The target is the SLAP domain-containing protein from Cerasibacillus terrae.

Target sequence: MLLETQLKLDLDPAWEKTLSGTQKQQLQGKVSTLDHSIDLFHIICFHTNQKKNGGFVLSLLLCNYLKQSLPLNQVKIDITNREKGVFINGEFTPHIVLKPRTVKPWSFIFEPEQTTIRNKHFTEGTITFQITSNENPILYHDTFIM

Starting minibinder sequence: SSSNIRDLLRRLRPLLRIAKGQYSKKRAEEIEKAEKIVEELEEQADDDEEVARKARQILIDKYDVLGDAWGFEEVVEELLEEFQ

Co-folded model of the target and the binder:
């Protein structure tokens, strides 16, 4: 099996020390099921939480299928579902670097002021994920399933 | 004891760094201020009662912010119980 056909999980050291063995195994399992033949940037949702205060937590696998590092110093995220009355948006400064051929878990936390969810049974939508700090900005736009 | 407070500061700093990267710009700036205070307290590295009070206050003030991150809920509860 060629190493280039499989992405490696890159856990931030803080999560490495705090996640349970079960949580780590769940993440590794999701990484193992990815299509490793893609040559681009991709995101996968693995957890969401609608906060009691009206905010929203979006937990993603940030997948760098490229053979070069991909810095994420500034990011803009928009999530919409017109039918469910969902409009969520935010701008973030994660200051992380996706190593070549790696998957990095990361959460984005939206404040109540950034979050409109009319129908709480929202399970899918359209996501736009912009890496705005790169010399060549990357835009990811897809149907997004929670 | 001072060793307990030094341990709190060492454990708190990476959590603040992660939280800073997960929130939007305004909240991230607030978290960065707390992160810098923790760095300053770590450099003092003494048995000062005031350092201990400030460290515990930062943990209390940022409890909700730290606990919102996926996978951090239990460690933040443990820290609060250990360093009340």
């Amino acid at each position: 099996m060629l190493l280039e056909t499989q992405l490696k999980l890159d856990l931030d050291p803080a999560w490495e020390k705090t996640l349970s063995g079960t949580q780590k195994q769940q993440l590794q399992g999701k990484v193992s099921t990815l299509d490793h033949s893609i040559d681009l940037f991709h995101i996968i949702c693995f957890h969401t939480n609608q906060k009691k205060n009206g905010g929203f937590v979006l937990s993603l696998l940030l997948c760098n299928y490229l053979k070069q590092s991909l810095p994420l110093n500034q990011v803009k995220i928009d999530i919409t579902n017109r039918e469910k009355g969902v409009f969520i948006n935010g701008e973030f400064t994660p200051h992380i670097v996706l190593k070549p051929r790696t998957v990095k878990p990361w959460s984005f936390i939206f404040e109540p002021e950034q979050t409109t969810i009319r129908n709480k049974h929202f399970t899918e939508g359209t996501i736009t994920f912009q890496i705005t700090s790169n010399e060549n900005p990357i835009l990811y736009h897809d149907t997004f399933i929670m | 004891s001072s060793s307990n407070i030094r341990d709190l500061l060492r454990r708190l700093r990476p959590l603040l760094r992660i939280a800073k990267g997960q929130y939007s710009k305004k909240r991230a700036e607030e978290i960065e201020k707390a992160e810098k205070i923790v760095e300053e307290l770590e450099e003092q590295a003494d048995d000062d009662e005031e350092v201990a009070r400030k460290a515990r206050q930062i943990l209390i003030d940022k409890y909700d912010v730290l606990g919102d991150a996926w996978g951090f809920e239990e460690v933040v509860e443990e820290l609060l119980e250990e360093f009340q």

All structures and binding outcomes here are computed, and none has been tested by experiment.

The first mutant was Q22H/R27Q. Binder Gln22, in helix 1, lay against target Trp106, Ser107 and Ile109, with a backbone-to-backbone hydrogen bond to Ile109. Binder Arg27, in helix 2, formed a salt bridge with target Glu111. Computationally, the mutant bound less well than the starting design. His22 kept the backbone bond but traded Ser107 and Ile109 packing for Trp15 and a hydrogen bond to the Ser107 backbone. Salt bridges to target Glu111 and Asp12 disappeared, and neither mutation can be blamed alone.

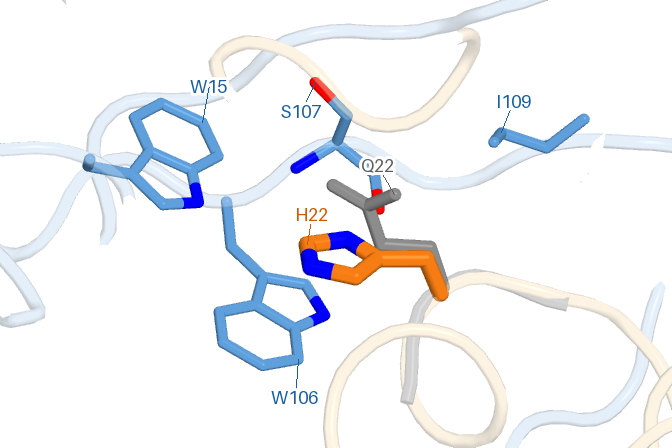
Q22H with target Trp15, Trp106, Ser107 and Ile109, showing the old side chain in gray, the new in orange and the target residues in blue. These views use one predicted model apiece and draw its polar contacts as dashes; a bond that most other predictions lack is treated as absent in the text.

Q22K/D68W changed Gln22 together with binder Asp68, a helix 3 residue salt-bridged to target Lys51. The result was likely a far poorer binder than the current lead, still the starting design. No reliable pose emerged. The lost charge pair or a lysine beside hydrophobic strand residues could be responsible.

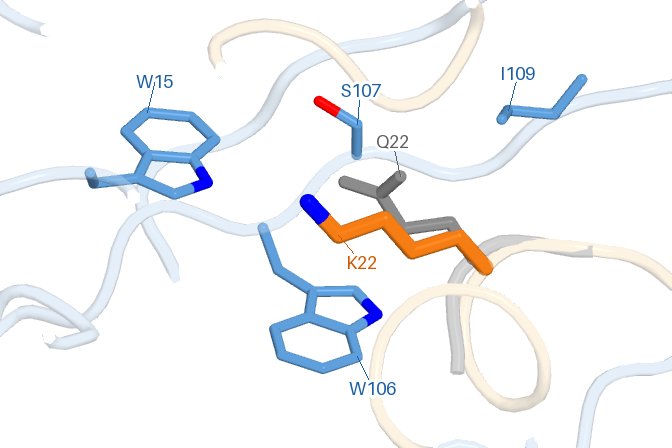
Q22K with target Trp15, Trp106, Ser107 and Ile109.

S24Y/W70S altered two binder loop residues. Ser24 grazed the target around Glu91 and Gln114, while Trp70 nestled among target Leu19, Gln23, Leu27, Phe46 and His47 and hydrogen-bonded through its backbone to Trp15. Carrying both, the binder was probably much weaker than the current lead. It could not be placed confidently. Serine would leave a hydrophobic pocket empty, though Tyr24 may also have interfered.

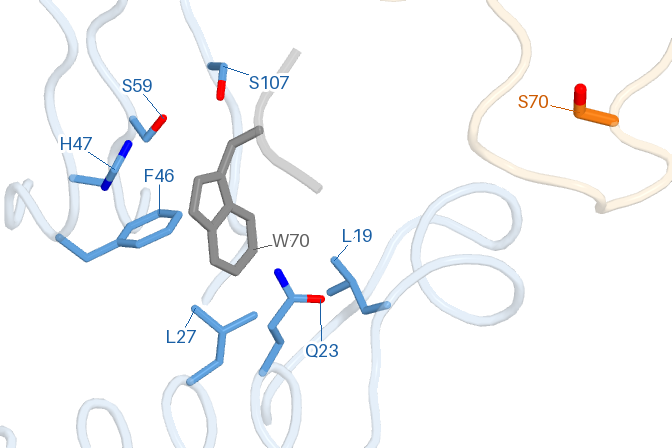
W70S overlaid on the earlier design's pose, with target Leu19, Gln23, Leu27, Phe46 and His47.

D68K reversed the binder charge facing target Lys51. In the prediction, it compared unfavorably with the current lead. Lys68 still touched Lys51, but attraction had presumably become repulsion.

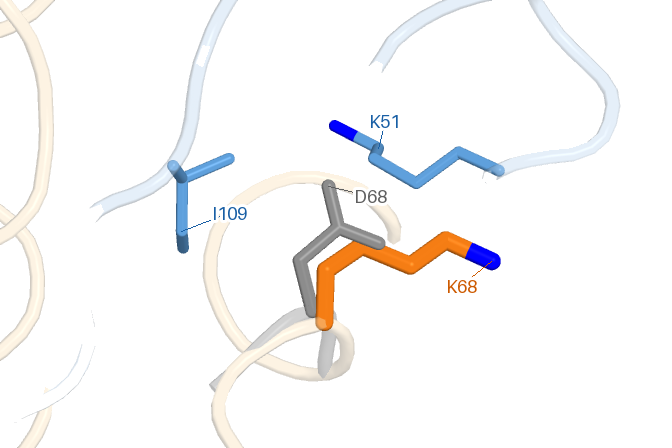
D68K with target Lys51 and Ile109.

Q22E/G71F replaced Gln22 on the target strand and binder Gly71, a loop residue lightly touching target Thr18, Leu19 and Gln23. This was likely a poorer binder than the current lead. Glu22 kept the glutamine's contacts. Phe71 settled against target Trp15 and Leu19 while binder Trp70 lost Leu19, suggesting crowding, although the new charge might also have cost something.

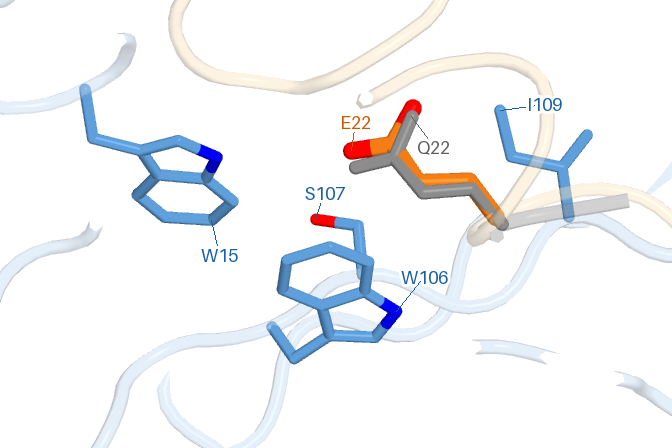
Q22E with target Trp15, Trp106, Ser107 and Ile109.

R17Y replaced the binder's helix 1 arginine that paired with target Asp12. The mutant was probably weaker than the current lead. Tyr17 only brushed target His95, apparently too little to make up for the salt bridge.

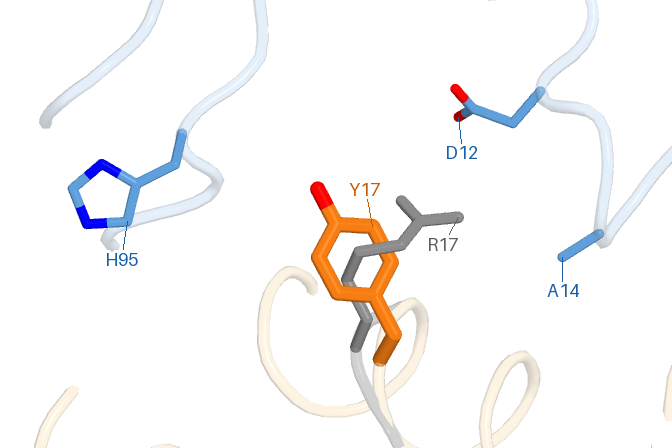
R17Y with target Asp12, Ala14 and His95.

G21L/S24L put leucines at binder Gly21, whose helix 1 backbone hydrogen-bonded to target Trp106, and at the lightly engaged Ser24. Computationally, it bound far less well than the current lead. The pose was uncertain. Either site may lack room for leucine.

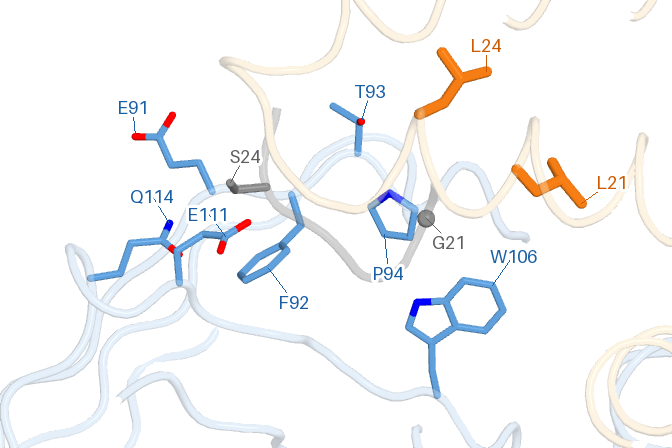
G21L/S24L overlaid on the earlier design's pose, with target Glu91, Phe92, Trp106, Glu111 and Gln114.

I18M changed a helix 1 binder residue that rested on target Asp12, Ala14, Trp15 and Trp106. It was likely a better binder and became the current lead. Met18 had the same partners, and binder Lys25 gained a backbone hydrogen bond with target Glu91. A flexible, unbranched chain may fit the tryptophans more closely.

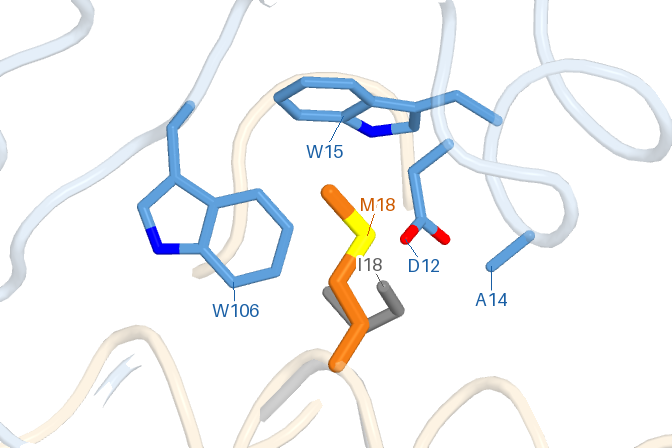
I18M with target Asp12, Ala14, Trp15 and Trp106.

W70F shrank binder Trp70, which now contacted target Trp15, Leu19, Leu27, Phe46 and His47. With this mutation, the binder was probably much weaker than the current lead. Phe70 kept the backbone hydrogen bond but no longer reached Leu27, suggesting that a single ring underfills the pocket.

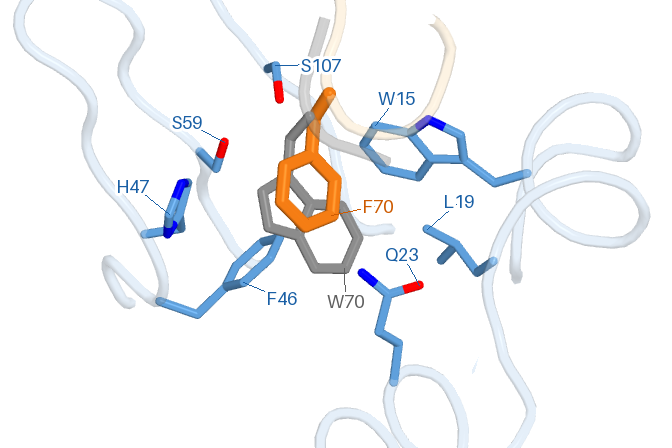
W70F with target Trp15, Leu19, Phe46 and His47.

W70Y put tyrosine in place of the same pocket tryptophan. It was computed to bind less well than the current lead. Tyr70 also missed target Leu27. The contacts do not explain why it suffered less than phenylalanine.

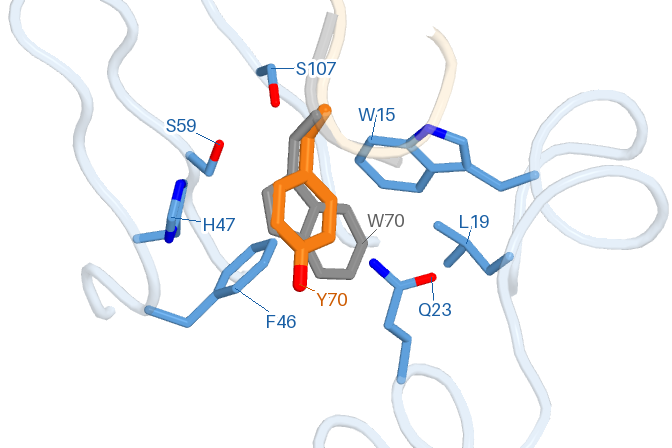
W70Y with target Trp15, Leu19, Phe46 and His47.

M18A/W70Y combined that tyrosine with alanine at binder Met18, beside target Trp15 and Trp106. This was likely a poorer binder than the current lead. Ala18 retained only Trp15, and Tyr70's packing shrank to target Phe46 and His47. Since W70Y alone also fell short, the alanine's share is unclear.

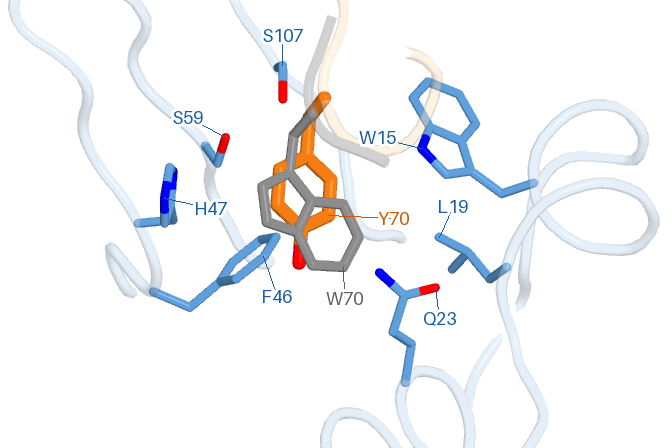
W70Y in the M18A/W70Y mutant, with target Trp15, Leu19, Phe46 and His47.

G71D added an acid at binder Gly71, which skimmed target Trp15, Thr18, Leu19 and Gln23. The mutant was probably far weaker than the current lead. Asp71 found no stable partner. Binder Trp70 lost its backbone bond to Trp15, Arg17 lost target Asp12, and binder Arg11 approached the like-charged target Lys17. The whole binder seems to have shifted.

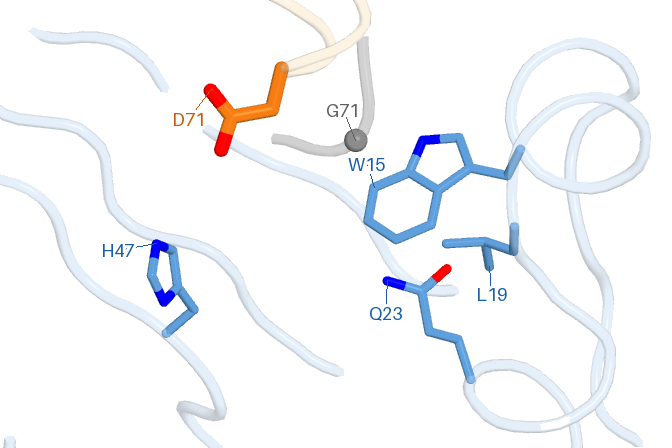
G71D with target Trp15, Leu19, Gln23 and His47.

Q22M exchanged binder Gln22, against target Trp106, Ser107 and Ile109, for methionine. Computationally, it compared favorably with the current lead and was carried forward alongside I18M. Met22 kept those partners and the Ile109 backbone bond, and added Trp15. Binder Ser24 gained hydrogen bonds to target Gln114 and the Glu91 backbone, while Lys25 lost its bond and binder Phe72 lost some packing. A flexible nonpolar chain plausibly suits this largely hydrophobic patch.

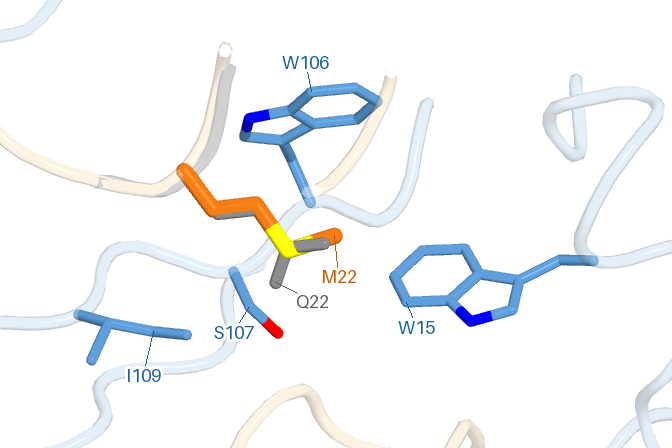
Q22M with target Trp15, Trp106, Ser107 and Ile109.

G71Q placed a neutral amide at binder Gly71, close to target Thr18 and Leu19. It was likely a much poorer binder than the current lead. Gln71 contacted Leu19, but again the salt bridge to target Asp12 broke and binder Arg11 neared target Lys17. Charge alone therefore seems not to explain G71D, and the loop may need glycine's size or backbone freedom.

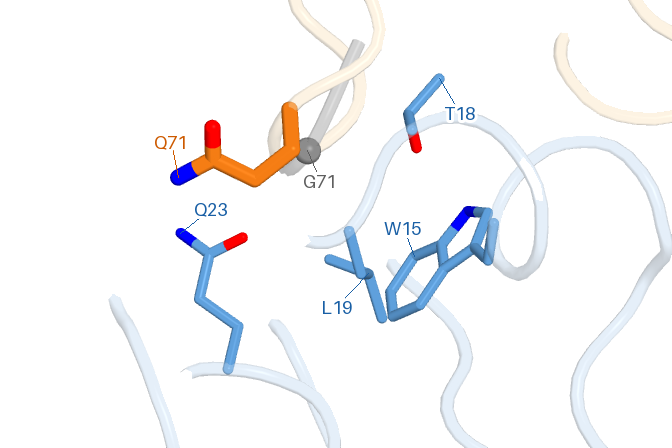
G71Q with target Trp15, Thr18, Leu19 and Gln23.

L15I changed a helix 1 binder residue in marginal contact with target Thr18. The binder was probably weaker than the current lead. Ile15 stayed peripheral, and binder Ser24 lost its bond to target Glu91. The contacts explain little, though beta-branched residues suit helices less well.

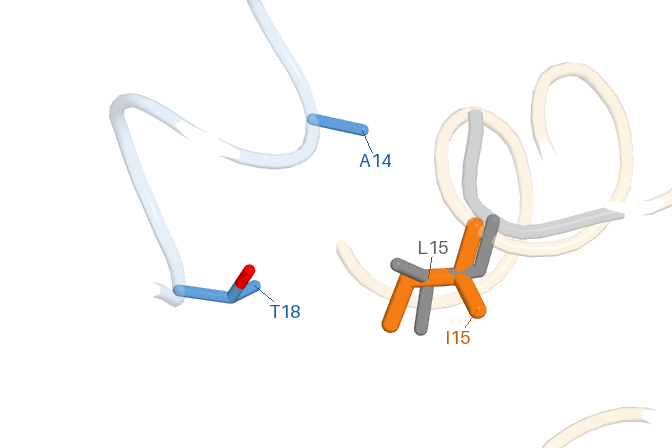
L15I with target Ala14 and Thr18.

R27T shortened binder Arg27, the salt-bridge partner of target Glu111. In the prediction, it bound comparably to the current lead, which was kept. Thr27 hydrogen-bonded to Glu111, so a neutral donor appears sufficient here.

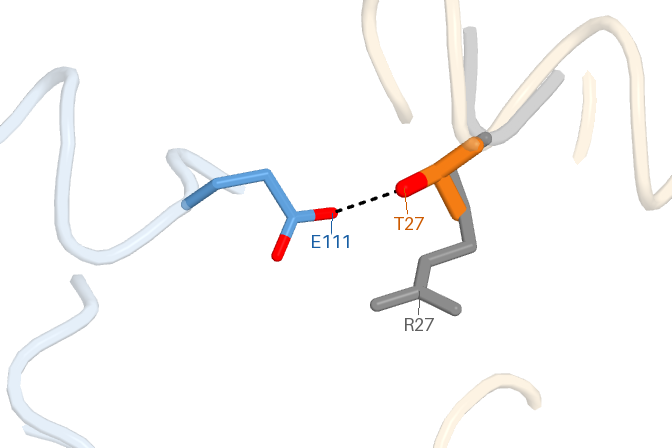
R27T with target Glu111.

P14L/A69V changed binder Pro14, in helix 1 and just touching target Ala14, and binder Ala69, in a loop at the edge of target Ile109. It was likely a better binder and became the current lead. Leu14 and Val69 added only faint contacts with target Lys17 and Trp15, respectively, while binder Tyr23 lost target Glu111 and Ser24 lost its Glu91 bond. The contacts do not account for the gain. Removing proline may have steadied the helix, but neither mutation was tried alone.

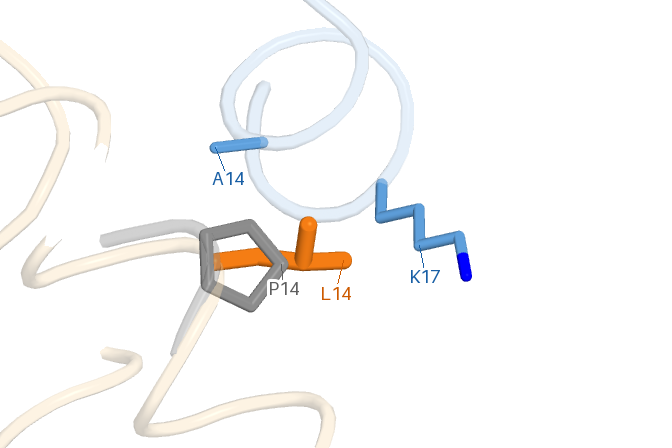
P14L with target Ala14 and Lys17.

The best design overall was P14L/I18M/Q22M/A69V, predicted to bind far better than the start and with a confidently modelled interface.

Final sequence: SSSNIRDLLRRLRLLLRMAKGMYSKKRAEEIEKAEKIVEELEEQADDDEEVARKARQILIDKYDVLGDVWGFEEVVEELLEEFQ

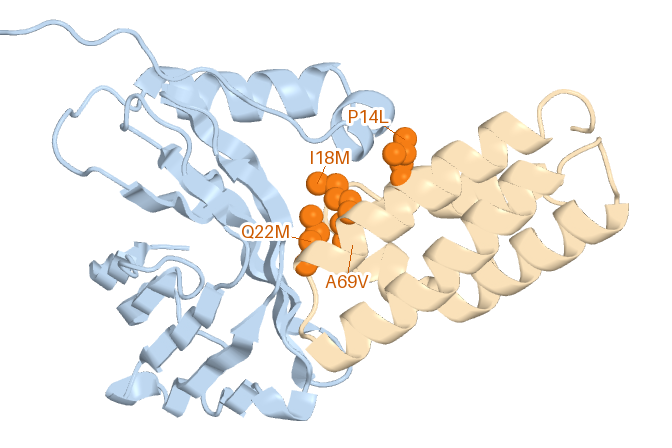
The final complex, with the target in pale blue, the binder in pale orange and the mutated side chains as orange spheres.

For this target, the predictions favored flexible hydrophobic side chains against Trp15, Trp106 and Ile109, supplied by methionines at binder positions 18 and 22. They favored tryptophan at 70, reaching target Leu27 in the pocket lined by Leu19, Phe46 and His47, with glycine beside it at 71. The best design also kept backbone hydrogen bonds from binder residues 21, 22 and 70 to target Trp106, Ile109 and Trp15.

Around that core, the predictions preferred arginine at binder position 17 for target Asp12 and aspartate at 68 for target Lys51, while target Glu111 accepted arginine or threonine at 27. Leu14 and Val69 were favored as a pair. The changes to avoid were smaller rings at 70, side chains at 71, a positive charge at 68, isoleucine at 15 and, on evidence from double mutants only, bulk at 21 or 24.